The target is a Cupin 2 conserved barrel domain-containing protein from Alphaproteobacteria.

Target sequence: MELLEIYADADGETHFRRTEIEMELHDFAPPSQPINISKETASTSSLFLSAPPGWDEDFHPTPRKQLAVVLGGKATISVSDGDVIDVEPGNFLLLNDQDSKGHLTQVQGSENATFLLVGWVD

Starting nanobody, numbered sequentially along the chain: QVQLQESGGGSVQAGGSLRLSCVASGSGARIRNADWYRQAPGKQRELVAGILAGGRTRYGDFVKGRFTISRDNAKNTVYLQMDSLKPEDTAVYYCAAIIDLSPTRSRLYWGHGTQVTVSS

Predicted structure:
């Protein structure tokens, strides 16, 4: 399973990178059969947000390291190195660009983009 | 090579008008979304106006109906019509656009900026 991440380099430029989420067969919920799960990651809090078109006016860094999961709508995400991705429901990414040039999130079309944000603990 | 080029800046008296243009060049390049930003000396960059591929527009609060963003997809160009200009509109104006380079690849480009100076 692939994890998309926004990270900042030493100069504060932001980039995308893709890493593998390692999955292992685990006896997670007996008596059910074993299932592939990832390593557990500690979290602080979670919240839902609903971003209207035009909400994000300029680049900003994440306020904290957090997983963002798209629940509805579509958005275009730009990083400071110029790379761009489009996201839609079921897509997710790790925001790890604190104290940097940040990223820009542009909601596509007329519908709000909705996200679940989960604080990530290292 | 993909480039964004602004033009139409200059000096104008308060109450006057200017029309800025932002042209994307490069084989196969097509503007998807485009925004105009401005930055005055000692101030943070701020959104002036934006336009999406489908034509939806947005404006910074300070615009108050004085500016109009538009696009001409056949010319790969985005315009900013600026009317009722005030001295506080003096800034460098930047075009930023998401450009589709192919059906599967897009990048954000910035122009070099064009100076707008509004005299009292």
């Amino acid at each position: 399973m692939e994890l998309l991440e926004i990270y900042a380099d030493a100069d504060g430029e932001t980039h995308f990178r893709r890493t593998e989420i390692e999955m292992e067969l685990h006896d997670f919920a007996p008596p059910s059969q074993p299932i592939n799960i990832s390593k557990e990651t500690a979290s602080t809090s979670s919240l839902f947000l609903s971003a209207p078109p035009g909400w994000d006016e300029d680049f900003h860094p994440t306020p904290r390291k957090q997983l963002a999961v798209v629940l509805g709508g579509k958005a275009t995400i730009s990083v400071s190195d110029g790379d761009v991705i489009d996201v839609e429901p079921g897509n997710f990414l790790l925001l790890n660009d604190q104290d940097s040039k940040g990223h820009l999130t542009q909601v596509q079309g007329s519908e709000n983009a909705t996200f679940l944000l989960v604080g990530w603990v290292d | 090579q993909v480039q964004l080029q602004e033009s139409g800046g200059g000096s104008v008296q308060a109450g006057g008008s200017l029309r800025l243009s932002c042209v994307a060049s490069g084989s196969g390049a097509r503007i998807r979304n485009a925004d105009w930003y401005r930055q005055a000396p000692g101030k943070q960059r701020e959104l002036v106006a934006g336009i999406l591929a489908g034509g939806r527009t947005r404006y910074g609060d300070f615009v108050k109906g004085r500016f109009t963003i538009s696009r001409d997809n056949a010319k790969n160009t985005v315009y900013l019509q600026m009317d009722s200009l005030k001295p506080e509109d003096t800034a460098v104006y930047y075009c930023a656009a998401i450009i589709d380079l192919s059906p599967t690849r897009s990048r954000l480009y910035w122009g070099h900026g064009t100076q707008v100076t509004v005299s009292s």

Every structure and binding outcome described here came from prediction, and none from measurement.

## Round 1: I98N

The first replacement, I98N, fell in the nanobody's CDR3, where isoleucine lay against target strand residues T76 and V84. It was predicted to weaken binding greatly, and the starting design remained the parent. The variant could not be placed confidently on the target. Asparagine's polar amide was probably a poor partner for the nonpolar surfaces of threonine and valine.

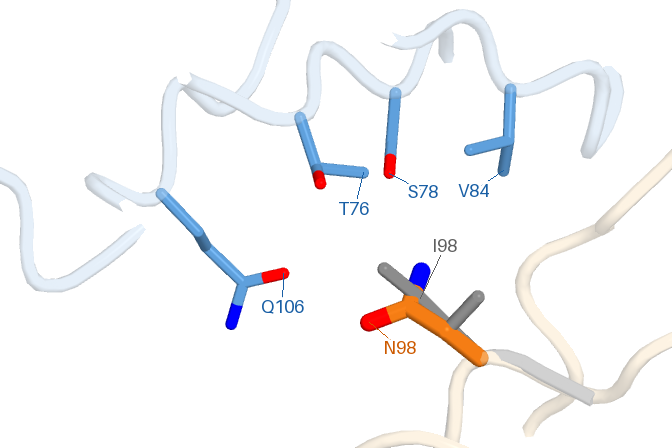
I98N laid onto the parent's pose near target T76 and V84, with the old side chain gray, the new one orange and target residues blue. Throughout, dashed lines are the polar contacts of just the one model drawn; only those that persist from model to model count as bonds in the text.

## Round 2: I98V/R107K

I98V/R107K shortened the same isoleucine and exchanged a CDR3 arginine that hydrogen-bonded to the backbone of target D81, rested on G82 and formed a salt bridge with D83. Predicted binding weakened sharply, so the parent was kept. The pose shifted, valine touched only target V84, and lysine retained only the salt bridge. Lysine has arginine's charge but lacks its flat guanidinium group, which may have mattered, although this round could not separate the replacements.

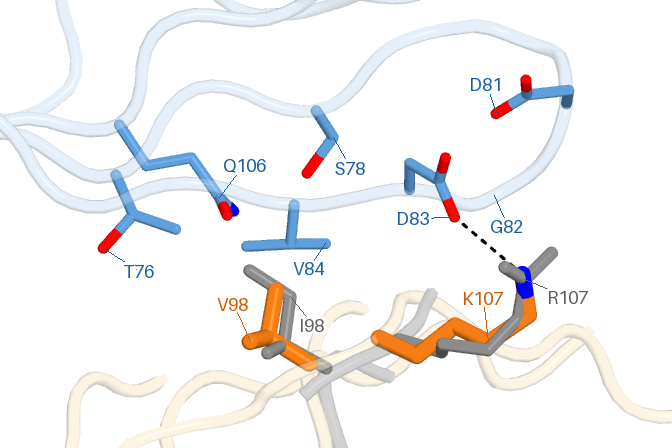
I98V/R107K beside target T76, D81, G82, D83 and V84.

## Round 3: R56Y

R56Y replaced a CDR2 arginine that only grazed target P53, G109 and S110. The change was predicted to strengthen binding, and the variant became the parent. Tyrosine made no consistent contact in this model, and nanobody I98 lost its packing against target V84, so the contacts did not explain the gain.

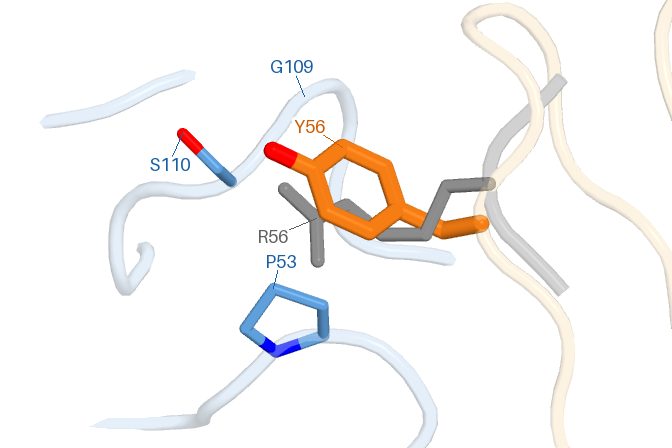
R56Y near target P53, G109 and S110.

## Round 4: R107G

R107G removed the CDR3 side chain that lay along target D81, G82 and D83. A large weakening of binding was predicted, and the arginine stayed. No reliable pose emerged. Glycine could offer the acidic patch neither charge nor packing surface, and may also have loosened the nanobody's loop.

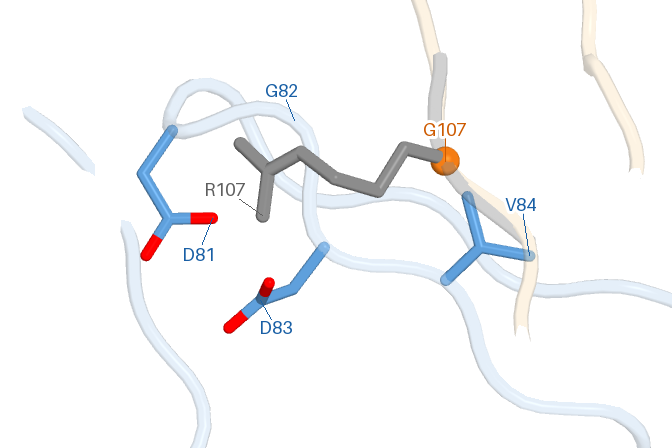
R107G laid onto the parent's pose beside target D81, G82 and D83.

## Round 5: R58L

In CDR2, R58L replaced an arginine that packed against target G54 and hydrogen-bonded to the backbone at G54 and D56. This was predicted to weaken binding and was not kept. Leucine touched target P53 and G54, but its side chain could not form hydrogen bonds, and nanobody N33 also lost its bond to target Q106. The small nonpolar contact apparently did not make up for these losses.

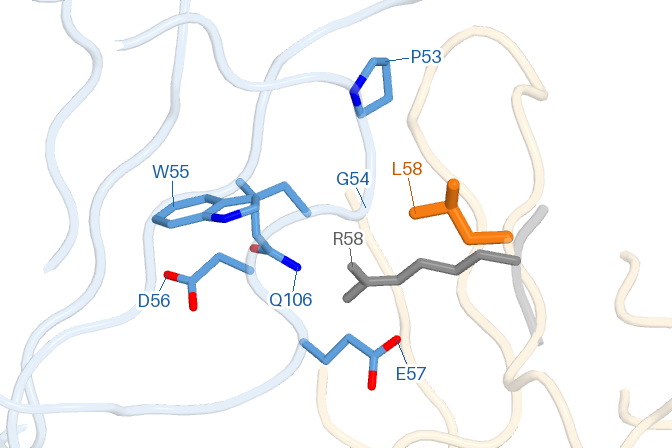
R58L beside target P53, G54 and D56.

## Round 6: L108H

L108H altered a CDR3 residue that sat against target F59 and G82 and shared a backbone hydrogen bond with G82. Binding was predicted to strengthen, and this variant, carrying R56Y/L108H, took over as parent. Histidine preserved the leucine's contacts and also reached target S78. Its flat, partly polar ring plausibly suited a site bordered by both an aromatic ring and a hydroxyl group.

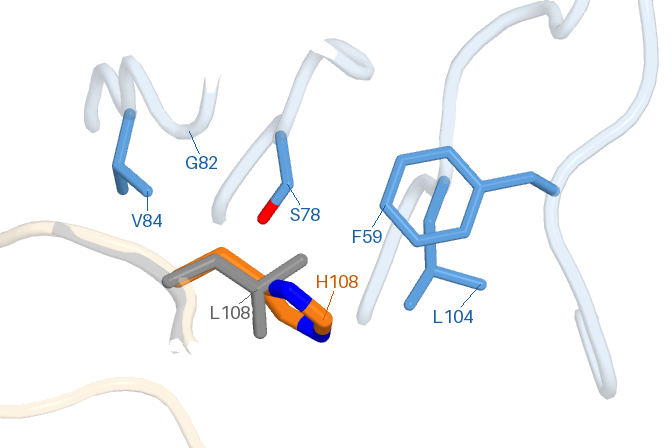
L108H among target F59, S78 and G82.

## Round 7: Y56N

Y56N returned to CDR2, where the tyrosine, as modelled in the new parent, lay against target P53 and hydrogen-bonded to its backbone. Predicted binding was essentially unchanged, and the parent stood. Asparagine merely brushed target G109 and S110, while the bond from nanobody N33 to target Q106 disappeared. The tyrosine's contacts with P53 therefore seemed dispensable.

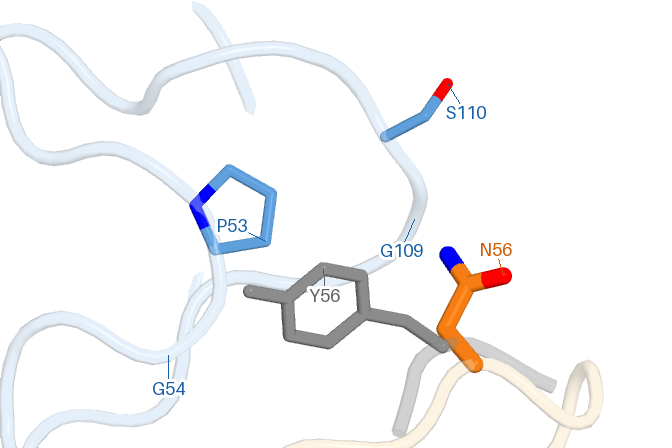
Y56N near target P53, G109 and S110.

## Round 8: Y56I

Y56I put a branched, nonpolar side chain in place of the same tyrosine beside target P53. It too was predicted to leave binding about level, and it was not adopted. Isoleucine settled against target G109 and S110, and nanobody S106 lost contact with target V84. Tolerance of such different side chains suggested a permissive position at the rim of the interface.

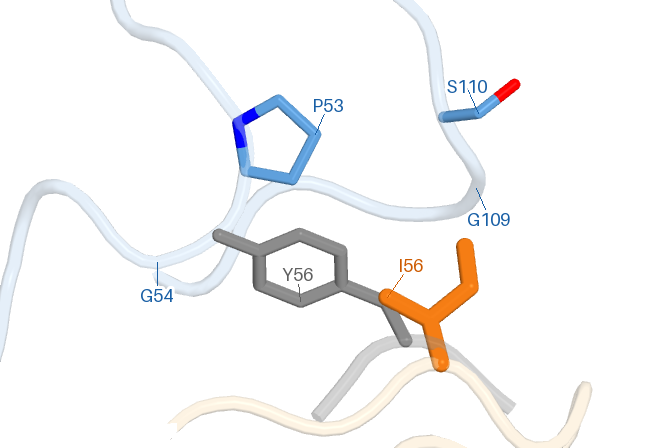
Y56I near target P53, G109 and S110.

## Round 9: R58Y

R58Y exchanged the CDR2 arginine that bonded to the target backbone at G54 and D56. The prediction showed no clear change in binding, so arginine was retained. Tyrosine kept only the packing on target G54. Elsewhere, hydrogen bonds were lost from nanobody R32, N33 and Y56 to target T76, Q106 and P53, respectively. However, nanobody L52 gained packing against target Q108 and G109, and nanobody Y56 against target S110. This added packing may have supplied the compensation that R58L lacked.

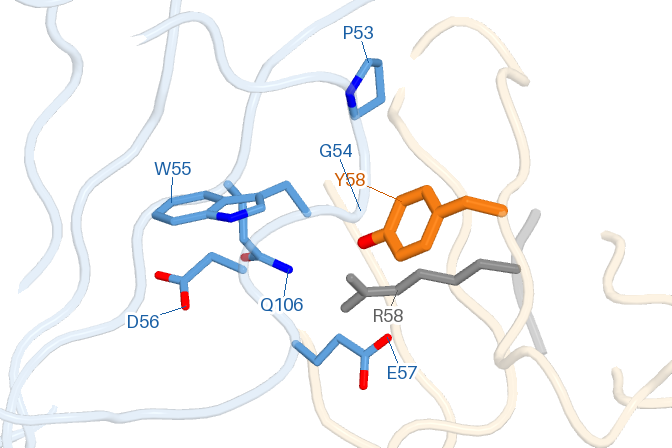
R58Y beside target P53, G54 and D56.

## Round 10: R32L/Y56Q

R32L/Y56Q replaced both the tyrosine at target P53 and a CDR1 arginine that hydrogen-bonded to target T76 and formed a salt bridge with D86. Together they were predicted to weaken binding severely, and neither was carried forward. The complex had no dependable pose. Since nanobody position 56 had accepted the similar asparagine, loss of the arginine's polar contacts was the likelier cause, though R32L was never tried alone.

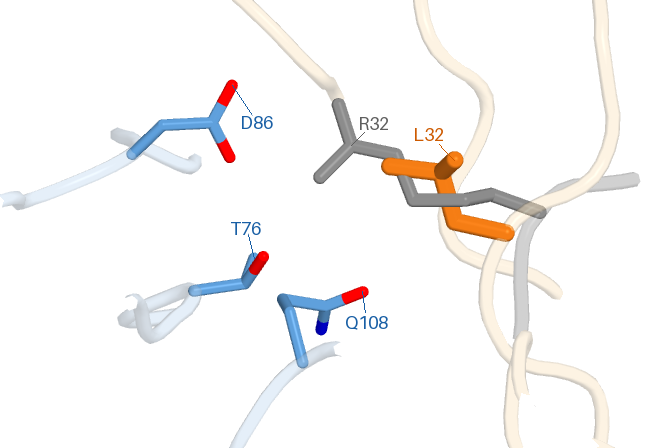
R32L beside target T76, D86 and Q108.

## Round 11: Y56G/I98V

Y56G/I98V removed the ring beside target P53 and trimmed the isoleucine resting on target T76 and V84. Binding was predicted to hold roughly steady, and the parent was unchanged. Glycine made no lasting contact, whereas valine reached both of the isoleucine's partners. A branched, nonpolar side chain thus appeared sufficient at nanobody position 98. This pointed toward R107K as the main liability in round 2, although the parents differed.

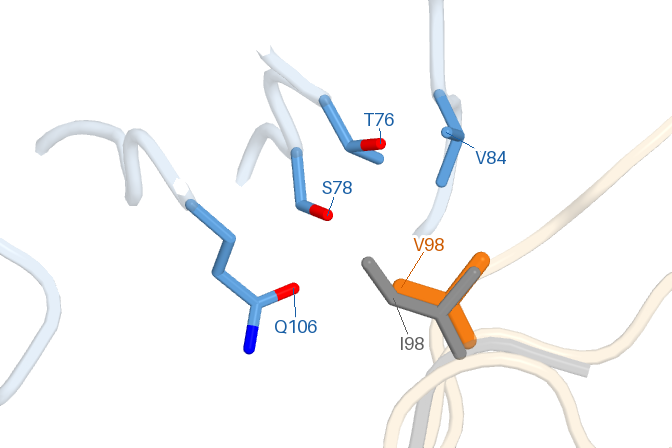
I98V beside target T76 and V84.

## Round 12: Y56G

Y56G alone took away the tyrosine's packing and hydrogen bond at target P53. Little difference in binding was predicted, and the tyrosine stayed. Glycine again found no stable partner, and nanobody N33 lost its bond to target Q106. The similar outcomes with and without I98V indicated that valine had been close to neutral in the previous round.

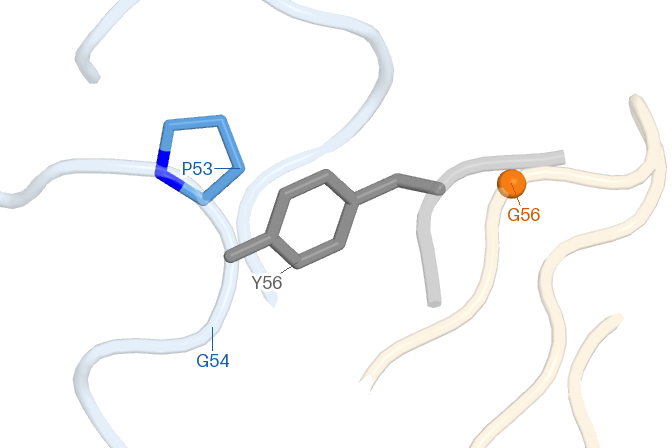
Y56G near target P53 and G54.

## Round 13: H108Q

H108Q replaced the CDR3 histidine that packed against target F59, S78 and G82 and bonded to G82 through its backbone. Predicted binding was far weaker, and histidine was kept. Glutamine maintained the backbone bond and the contacts with target F59 and S78, but no longer packed on G82. So small a difference did not fully explain the drop. A flexible amide may have filled the site less well than either leucine's nonpolar branch or histidine's rigid ring.

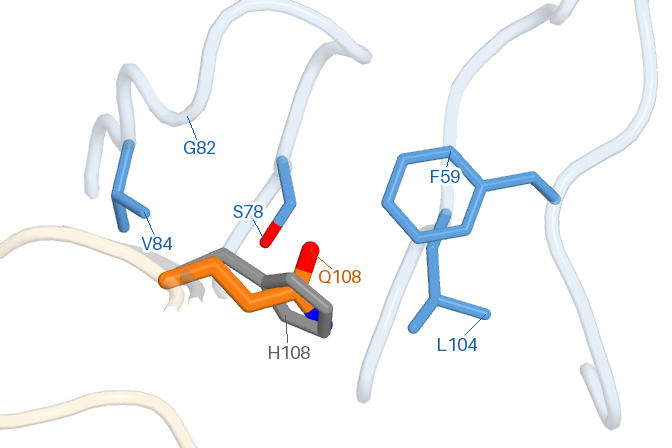
H108Q among target F59, S78 and G82.

## Round 14: L52F/Y56F

L52F/Y56F changed a CDR2 leucine that only skimmed target P53, Q106 and V107, and removed the hydroxyl from the tyrosine at P53. The pair was predicted to strengthen binding and became the parent. Nanobody F52 packed against target G54 and Q106, and F56 against target P53 and G54. Flat rings can approach proline and the exposed backbone of glycine closely, which may explain the gain. Neither replacement was tested separately, so the credit belonged to the pair.

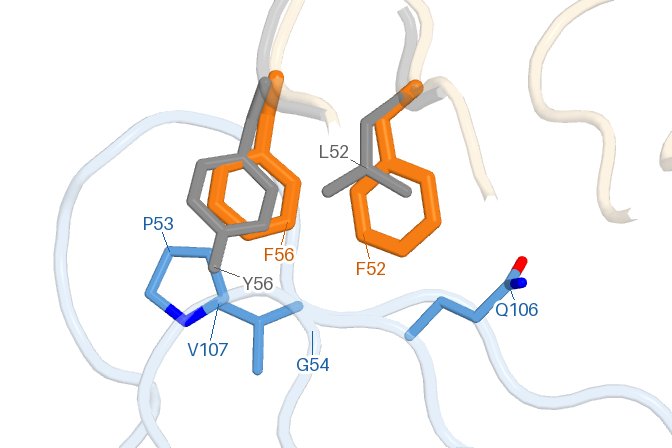
L52F/Y56F around target P53, G54 and Q106.

## Round 15: R107S

R107S placed a small polar residue where the CDR3 arginine engaged target D81, G82 and D83. Binding was predicted to weaken drastically, and the parent was retained. No convincing pose was found. Serine presumably lacked both the reach and the charge for this patch, as glycine had.

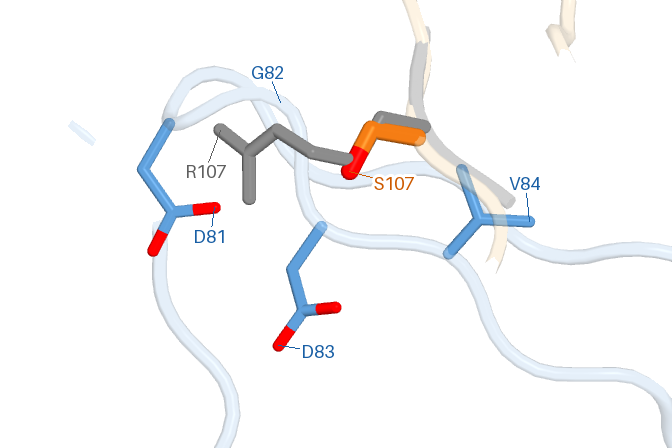
R107S near target D81, G82 and D83.

## What the target favors

The best design came from round 14 and differed from the start by L52F/R56F/L108H. It had a confidently modelled interface and was predicted to bind far more strongly than the starting nanobody.

Final sequence: QVQLQESGGGSVQAGGSLRLSCVASGSGARIRNADWYRQAPGKQRELVAGIFAGGFTRYGDFVKGRFTISRDNAKNTVYLQMDSLKPEDTAVYYCAAIIDLSPTRSRHYWGHGTQVTVSS

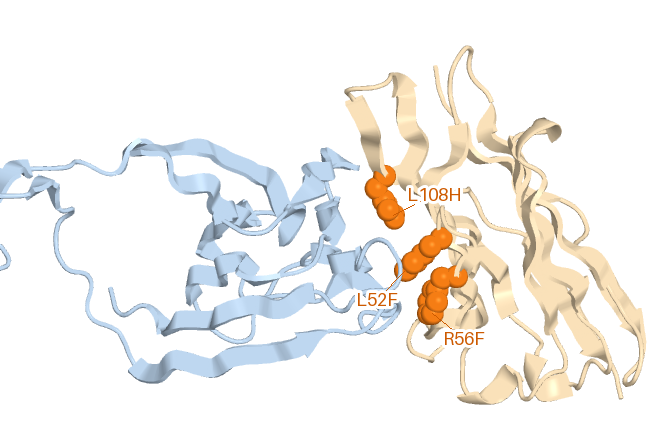
The whole final complex, with the target pale blue, the nanobody pale orange and the side chains that differ from the start as orange spheres.

The predictions favored a CDR3 fitted closely to the target surface from T76 to V84. Nanobody position 107 called for arginine against target D81, G82 and D83. Position 98 needed a branched, nonpolar residue at target T76, with isoleucine or valine serving. At nanobody position 108, histidine did best, followed by leucine, packing near target F59 and bonding to the backbone of G82.

In CDR1, the predictions supported keeping R32 against target T76 and D86, though the evidence came from a paired replacement. In CDR2, they favored phenylalanines at 52 and 56 together, covering target P53, G54 and Q106, even though position 56 alone was tolerant. Nanobody position 58 accepted arginine or tyrosine beside target G54.

Other contacts in the final model came from positions that were never varied. Nanobody N33 and D35 hydrogen-bonded to target Q106, and nanobody S106 touched target V84. Framework residues Y37, R45, L47 and W110 met the target strand from E57 to F59, with R45 forming a salt bridge to target D58.

The predictions argued most strongly against glycine or serine at nanobody position 107, asparagine at 98 and glutamine at 108. They also disfavored leucine at 58 and, with less certainty, lysine at 107 and leucine at 32.